# Side-chain changes in a minibinder against a LuxR family regulator

The target is a LuxR family transcriptional regulator from Paenibacillaceae, or possibly one domain of it.

Target sequence: MYVIDLMPLNDVEIQKMSPVIQSFSYRYQFTQRESEILTLIAIFGLTNREIAEHCVIAEKTVKNHVANVMRKLDIRSTRMLLSLLFKHIVSFNETRPATN

Starting minibinder, 89 residues: MSEPKLFFALIFRVVSLGGEDVADILALMTEAYFALKRGEITIEEYEKYLKELEELREKHKNEPPAFKEALEKAIEMSRKLIEELKAKQ

Predicted complex (target, then binder):
């Protein structure tokens, strides 16, 4: 595996994303577990099985949480999930000054 | 940082700096990247998305260094993933 210097994009950069993810979760009324599963899908790209292993729950339970997230967003695919999240990021940034 | 987390962080930075003009294609690219890693699409299908990302780089070559740097790193990660998968064939 070729590793380009990854130090500029560390956990601090992910923490800068946290307010926008929290805002997204509040807007669509996600439970804490739904927000965690959203993060594992959107940021980490995990399969349902990988999420089940991470959370120590049944894969069927993961599928139910994903279905609830999809229903709350009124979408039918994870592609649309990312589309809505990214549009939320743009909207969120338009209402806040840029910070360094 | 895990490779998927890094890719998302790079794309997040590009979206944050590029706004609405880049949001839709970057959402498609992010899902395609993860789909390729999961084996849900082929390398050939992914190369179409990578071409779109490279065209975005050229369209936005006058953007600030932070935008260009993050976008270039995301393109490099995409190429690296393709090379890794071809080596397994």
């Amino acid at each position: 595996m070729y590793v380009i210097d990854l130090m500029p994009l560390n956990d601090v950069e992910i923490q800068k994303m946290s307010p926008v993810i929290q805002s997204f979760s509040y807007r669509y009324q996600f439970t804490q577990r739904e927000s965690e599963i959203l993060t594992l899908i959107a940021i980490f790209g995990l399969t349902n099985r990988e999420i089940a292993e991470h959370c120590v729950i049944a894969e069927k339970t993961v599928k139910n949480h994903v279905a609830n997230v999809m229903r709350k967003l009124d979408i039918r695919s994870t592609r649309m999930l990312l589309s809505l999240l990214f549009k939320h990021i743009v909207s969120f940034n338009e209402t806040r000054p840029a910070t360094n | 940082m895990s490779e998927p987390k890094l890719f998302f962080a790079l794309i997040f930075r590009v979206v944050s700096l590029g706004g609405e003009d880049v949001a839709d294609i970057l959402a498609l690219m992010t899902e395609a990247y993860f789909a390729l890693k999961r084996g849900e699409i082929t390398i050939e299908e992914y190369e179409k998305y990578l071409k779109e990302l490279e065209e975005l780089r050229e369209k936005h070559k006058n953007e600030p260094p932070a935008f260009k740097e993050a976008l270039e790193k995301a393109i490099e990660m995409s190429r690296k993933l393709i090379e890794e998968l071809k080596a397994k064939q």

The site is largely helical, with a hydrophobic patch formed by target Met17, Ile43, Leu82, Phe86 and Ile89. The binder covers it with helices 1 and 2, and helix 2 also reaches the target loop at Gly45. All structures and binding changes described here are computed predictions rather than experimental observations.

Each trial mutates the baseline, the best design so far. Mutated residues always belong to the binder, and their contact partners to the target.

## Trial 1. Lys5→Ile + Glu20→Leu + Ala27→Gln

Lys5 in helix 1 forms a salt bridge with target Asp11. In helix 2, Glu20 grazes Val90, and Ala27 sits against Leu82, Ser83 and Phe86. Predicted binding is much weaker, with no reliable pose. Glutamine may crowd position 27, although its effect is not isolated.

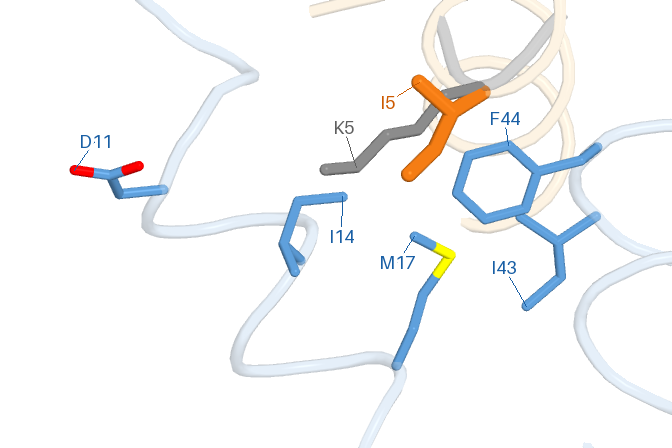
Lys5→Ile near target Asp11, Ile14 and Phe44, with the old side chain gray, the new one orange and target residues blue. Here and below, any dashes link polar atoms that lie close in one sampled model; the text goes by what most predictions agree on, which may be fewer bonds.

## Trial 2. Phe34→Trp

Phe34 in helix 2 rests against target Ile43, Phe44 and Gly45. The mutation is predicted to be neutral and is not kept. Tryptophan retains these contacts and hydrogen-bonds to the Ala42 backbone, a gain perhaps offset by contacts lost at binder Met1 and Lys5.

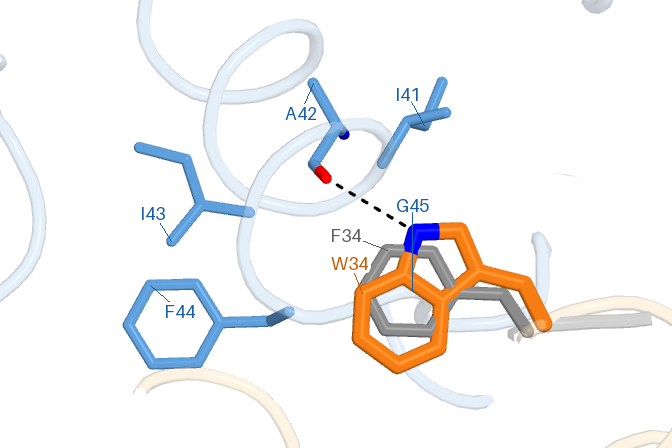
Phe34→Trp beside target Ala42, Phe44 and Gly45.

## Trial 3. Ala27→Ser

Ala27 faces target Leu82, Ser83 and Phe86. Predicted binding is essentially unchanged, so alanine stays. Serine appears small enough to fit, still meeting Leu82 and Phe86, though binder Asp24 and Leu28 lose their links to target Lys87 and Arg79.

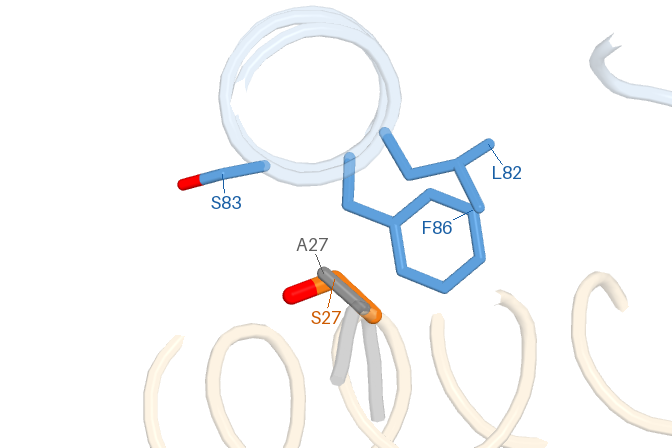
Ala27→Ser with target Leu82, Ser83 and Phe86.

## Trial 4. Ile11→Val

Ile11 in helix 1 contacts target Phe86. Shortening it is expected to leave affinity about the same, and the baseline stands. Valine still reaches the ring, suggesting that the extra carbon contributes little.

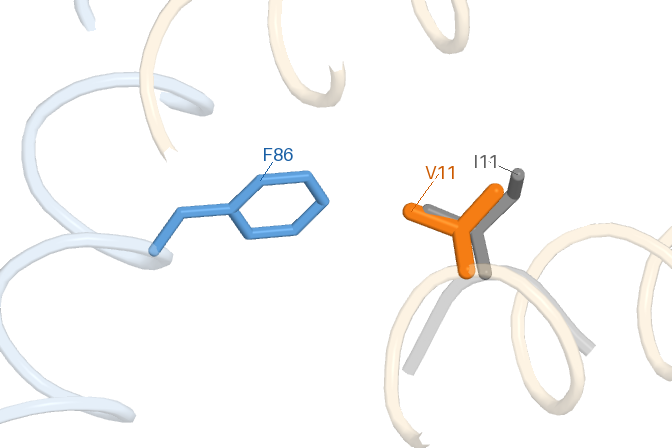
Ile11→Val beside target Phe86.

## Trial 5. Gly19→Ile + Glu31→Leu + Phe34→Val

Gly19, in the loop between the helices, brushes target Val90. Glu31 in helix 2 meets Thr78 and Arg79, and Phe34 covers Ile43 through Gly45. The set is predicted to be strongly deleterious, leaving the complex poorly defined. Losing the aromatic ring or restricting the loop could contribute.

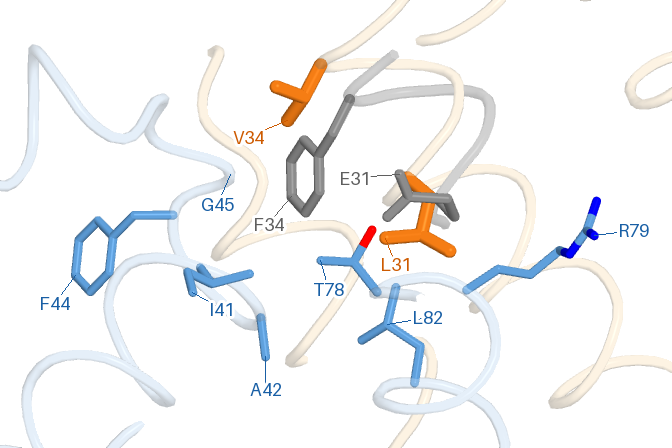
Glu31→Leu + Phe34→Val on the baseline pose, near target Phe44, Thr78 and Arg79.

## Trial 6. Ala23→Arg + Leu28→Val

In helix 2, Ala23 only just reaches target Phe86 and Val90, while Leu28 lies against Arg79. The pair is expected to reduce affinity sharply, and no dependable pose emerges. A long, charged arginine may suit these nonpolar neighbours poorly, and valine is a weaker helix former than leucine.

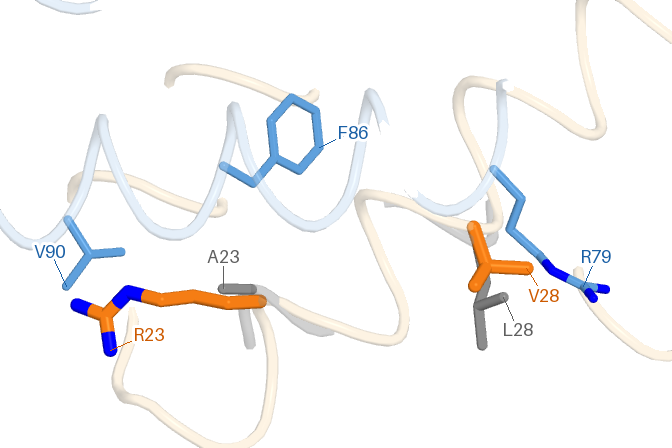
Ala23→Arg + Leu28→Val on the baseline pose, near target Arg79, Phe86 and Val90.

## Trial 7. Ala23→Val

The methyl group of Ala23 makes marginal contact with target Phe86 and Val90. Predicted binding is stronger, and this variant becomes the baseline. Valine settles against Ser83, Phe86 and Lys87. The added nonpolar bulk probably fills spare room, outweighing the lost salt bridge between binder Asp24 and target Lys87.

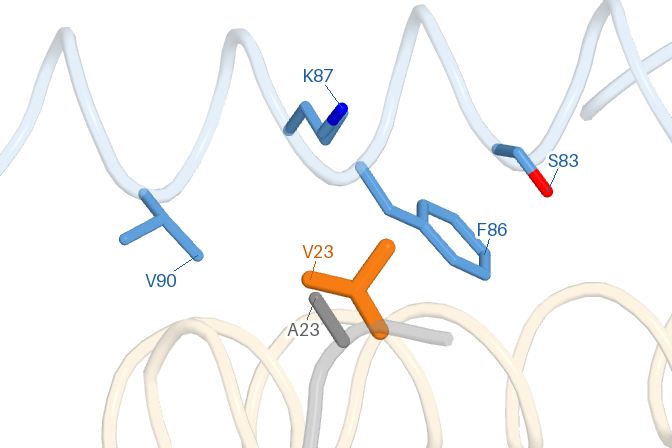
Ala23→Val among target Ser83, Phe86, Lys87 and Val90.

## Trial 8. Arg38→Gln

Arg38 in helix 2 hydrogen-bonds to the backbone of target Gly45. The mutation is predicted to be highly deleterious, and the binder's placement becomes uncertain. Glutamine can also donate hydrogen bonds, so arginine's reach or charge probably matters here.

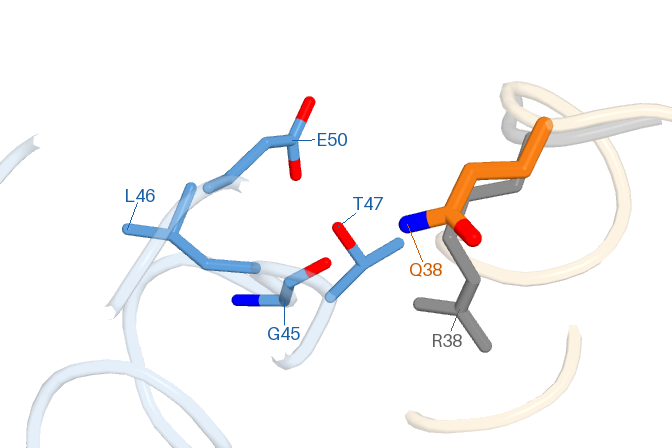
Arg38→Gln on the baseline pose, near target Gly45, Thr47 and Glu50.

## Trial 9. Asp24→Glu + Phe34→Tyr

Asp24 in helix 2 now only skims target Ser83, and Phe34 lies along Ile43, Phe44 and Gly45. The pair is expected to enhance affinity, and both mutations are carried forward. The longer Glu24 hydrogen-bonds to Ser83 and restores the salt bridge with Lys87. Tyr34 keeps a ring against Phe44 and Gly45 while hydrogen-bonding to the backbone of Ala42 and Ile43. Either set of polar contacts could explain the gain.

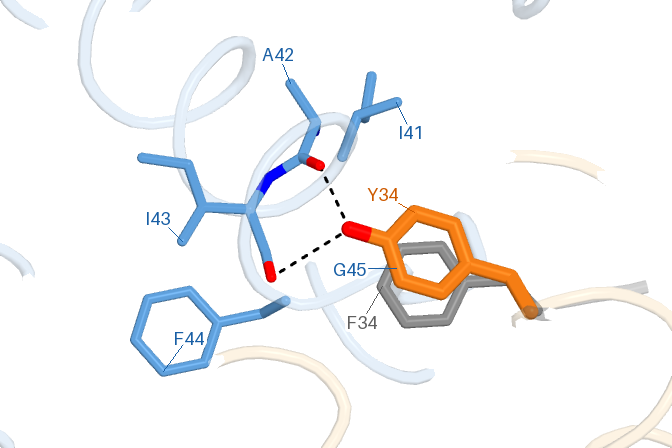
Phe34→Tyr beside target Ala42, Ile43, Phe44 and Gly45.

## Trial 10. Glu20→Arg

Glu20 has only glancing contact with target Lys87 and Val90. Predicted binding is far weaker, without a trustworthy pose. Such light contacts do not explain the loss, though reversing the charge near Lys87 may introduce repulsion.

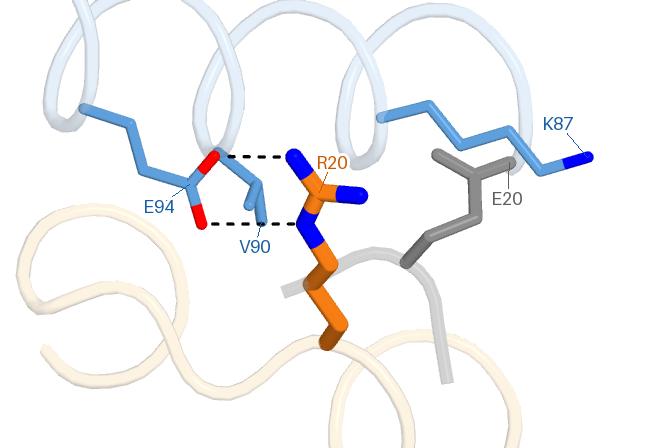
Glu20→Arg near target Lys87, Val90 and Glu94.

## Trial 11. Leu6→Met

Leu6 in helix 1 scarcely reaches target Glu13. The exchange is predicted to be neutral and is not retained. Methionine contacts target Leu9, a peripheral interaction that seems to add little.

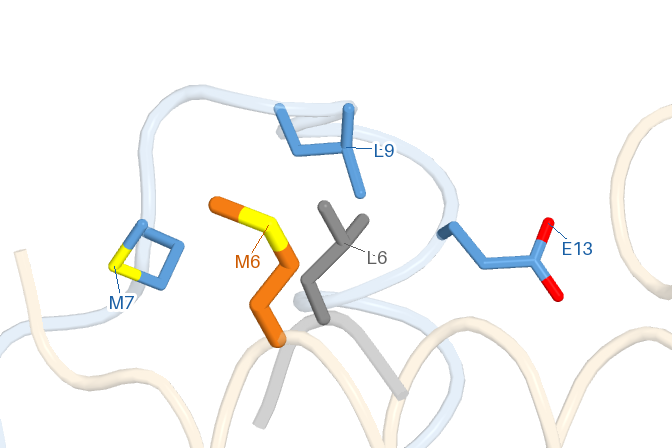
Leu6→Met near target Met7, Leu9 and Glu13.

## Trial 12. Val15→Ile + Glu24→Arg

Val15 in helix 1 nestles against target Phe86 and Ile89, while Glu24 bonds with Ser83 and Lys87. A large reduction in affinity is expected, and no convincing complex forms. Arginine would turn a salt bridge into repulsion, and isoleucine might overfill its space.

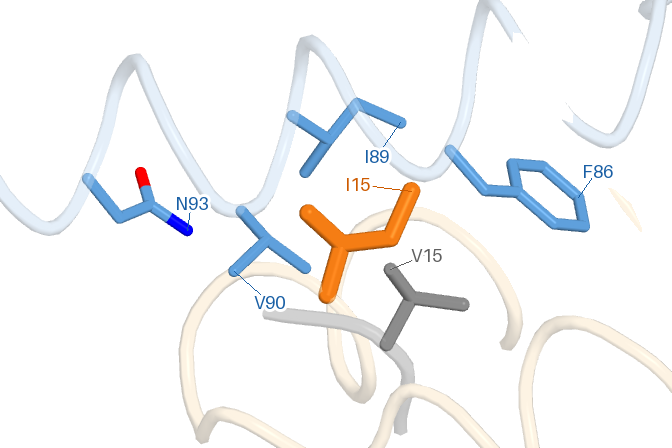
Val15→Ile on the baseline pose, near target Phe86 and Ile89.

## Trial 13. Leu28→Glu + Thr30→Leu + Arg38→Tyr

Along helix 2, Leu28 meets target Arg79, Thr30 meets Leu82, and Arg38 engages Gly45 and Thr47. The combination is predicted to be severely deleterious, with the interface unresolved. Removing Arg38 may be sufficient, as in trial 8, but the other mutations could contribute.

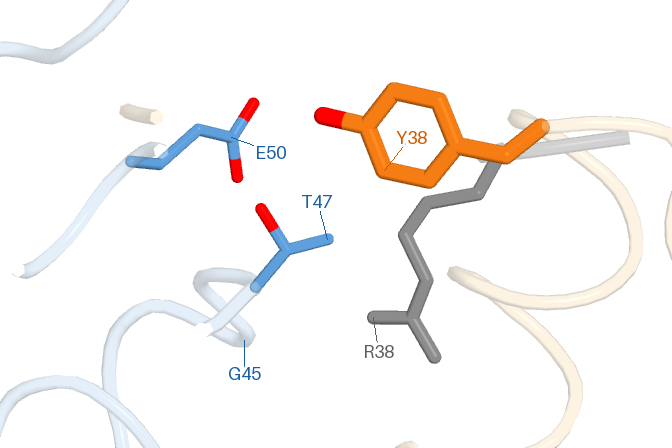
Arg38→Tyr on the baseline pose, near target Gly45, Thr47 and Glu50.

## Trial 14. Phe8→Lys + Glu20→Lys

Phe8 in helix 1 lies among target Met17, Ala42, Ile43 and Phe86, while Glu20 borders Lys87 and Val90. Predicted binding weakens greatly, and no pose is well supported. Burying a charge in the hydrophobic patch is probably costly, and the reversal at position 20 echoes trial 10.

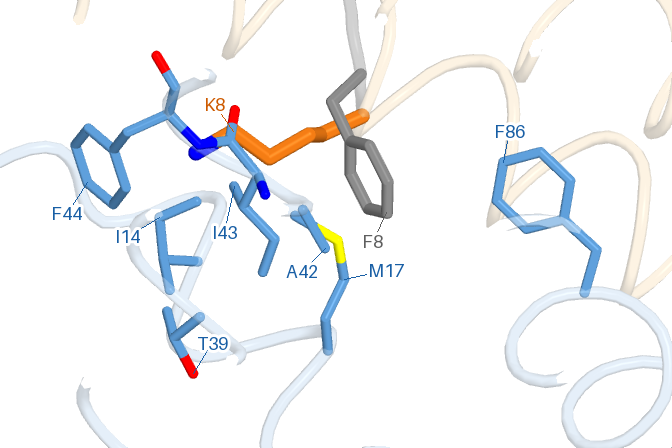
Phe8→Lys on the baseline pose, among target Met17, Ile43 and Phe86.

## Trial 15. Ala9→Asn + Tyr34→Arg

Ala9 in helix 1 touches target Glu13, and Tyr34 hydrogen-bonds to the backbone of Ala42 and Ile43. These mutations are expected to reduce affinity steeply. New contacts cannot be assigned, but arginine may fail to reproduce the ring's fit, and asparagine may destabilize the helix.

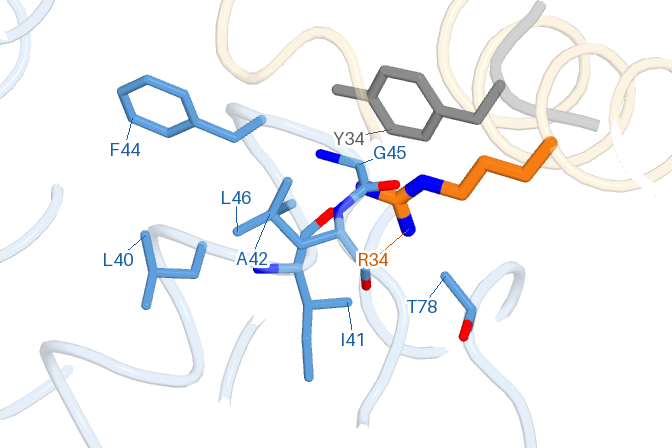
Tyr34→Arg on the baseline pose, near target Ala42, Phe44 and Gly45.

## Trial 16. Gly19→Asn + Ala27→Trp

Gly19 lightly contacts target Val90, and Ala27 abuts Leu82, Ser83 and Phe86. Predicted binding is much weaker, with no clear docking arrangement. Tryptophan probably cannot fit where a methyl group sat, although the loop mutation may also matter.

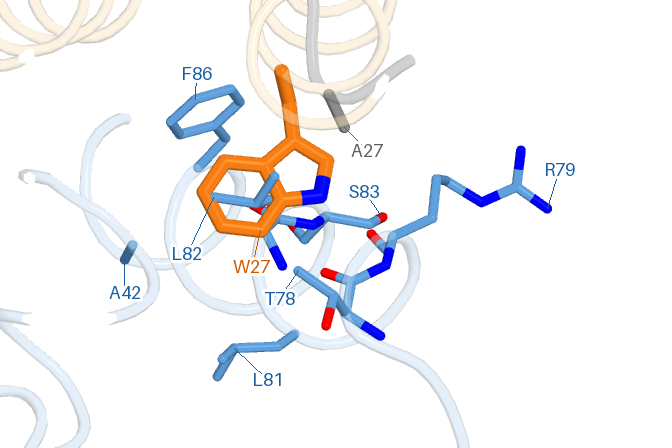
Ala27→Trp on the baseline pose, near target Leu82, Ser83 and Phe86.

## Trial 17. Lys5→Glu + Thr30→Trp

Lys5 lies against target Asp11, Ile14 and Phe44, and Thr30 against Leu82. The pair is predicted to be strongly deleterious and yields no credible pose. Glutamate may repel Asp11, while tryptophan may collide with Leu82.

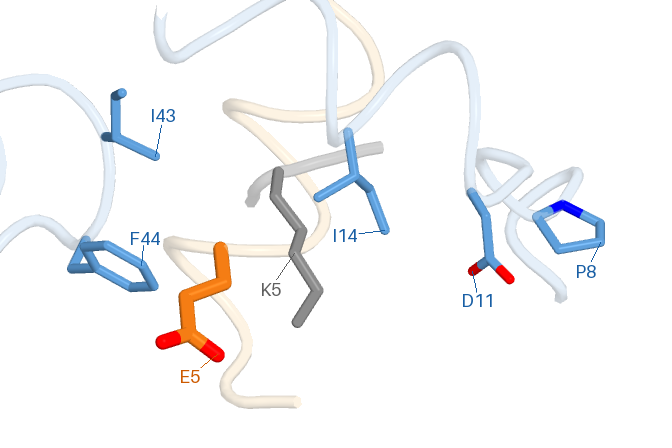
Lys5→Glu near target Asp11, Ile14 and Phe44.

## Trial 18. Lys5→Ala + Leu6→Tyr + Tyr34→His

Lys5 contacts target Asp11, Ile14 and Phe44, Leu6 grazes Glu13, and Tyr34 bonds to the backbone of Ala42 and Ile43. The set is predicted to be beneficial, and all three mutations enter the baseline. Ala5 keeps only Phe44, Tyr6 has no persistent partner, and His34 retains the Ala42 hydrogen bond while lying against Phe44 and Gly45. Binder Met1 gains contact with target Ile14. The contacts do not readily explain the improvement, and no single mutation can be credited.

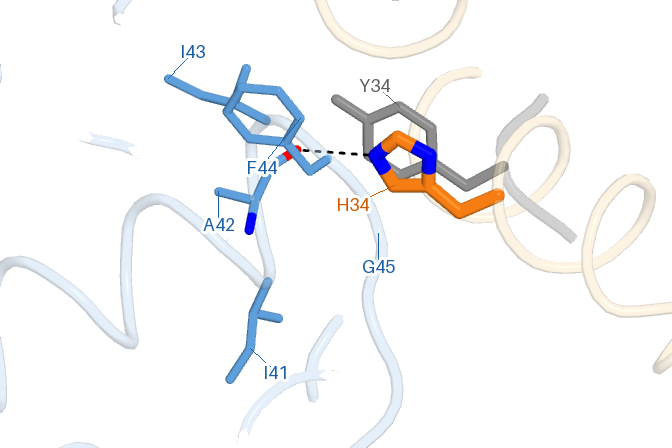
Tyr34→His beside target Ala42, Phe44 and Gly45.

## Trial 19. Ala27→Tyr

Ala27 still sits against target Leu82, Ser83 and Phe86. Tyrosine is expected to reduce affinity drastically, and the binder cannot be placed reliably. This single mutation supports the inference that position 27 has room only for a small side chain.

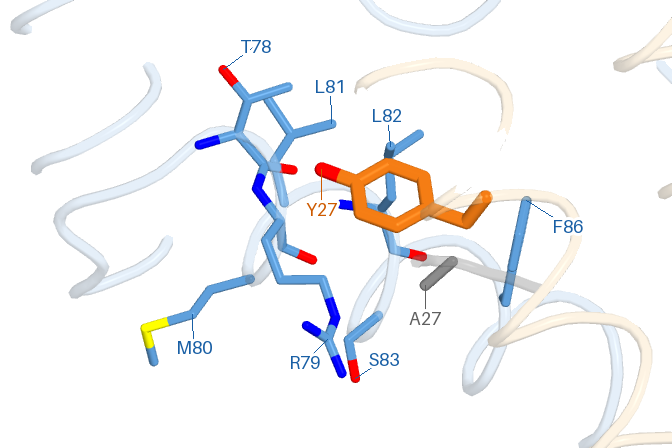
Ala27→Tyr on the baseline pose, near target Leu82, Ser83 and Phe86.

## The final design and the target's preferences

The best design is that of trial 18, carrying Lys5→Ala + Leu6→Tyr + Ala23→Val + Asp24→Glu + Phe34→His relative to the start. Its predicted binding is far stronger than the starting design's, and its interface is modelled with confidence.

Final sequence: MSEPAYFFALIFRVVSLGGEDVVEILALMTEAYHALKRGEITIEEYEKYLKELEELREKHKNEPPAFKEALEKAIEMSRKLIEELKAKQ

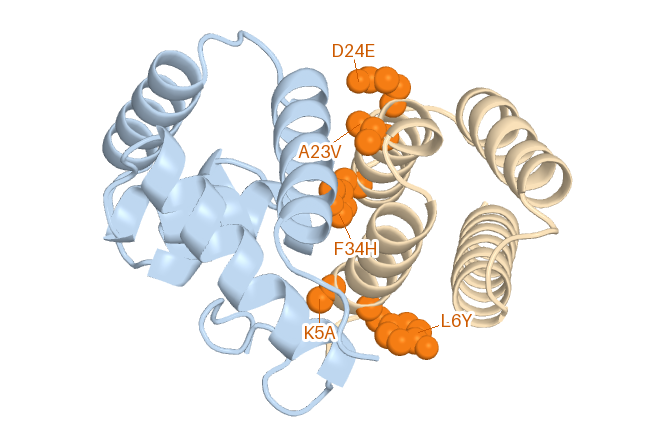
The final complex, with the target pale blue, the binder pale orange and side chains that differ from the start as orange spheres.

The predictions favor a hydrophobic surface around target Phe86, supplied by binder Phe8, Ile11, Val15, Val23, Leu26 and Ala27, with binder Phe12 extending it toward target Met17 and Ile89. Size preferences are local: position 23 gains from valine, whereas position 27 accepts alanine or serine.

Around this core, they favor an aromatic ring at binder position 34, where both retained replacements hydrogen-bond to the target's Ala42 backbone, and arginine at 38 to reach target Gly45. Acidic residues at 20 and 24 appear to suit the surroundings of target Lys87.

The clearest changes to avoid are bulk at 27, positive charge at 20 and loss of binder Arg38. Positive charge at 8 or 24, larger residues at 30 and nonaromatic residues at 34 also look unfavorable, although that evidence comes only from combined mutations.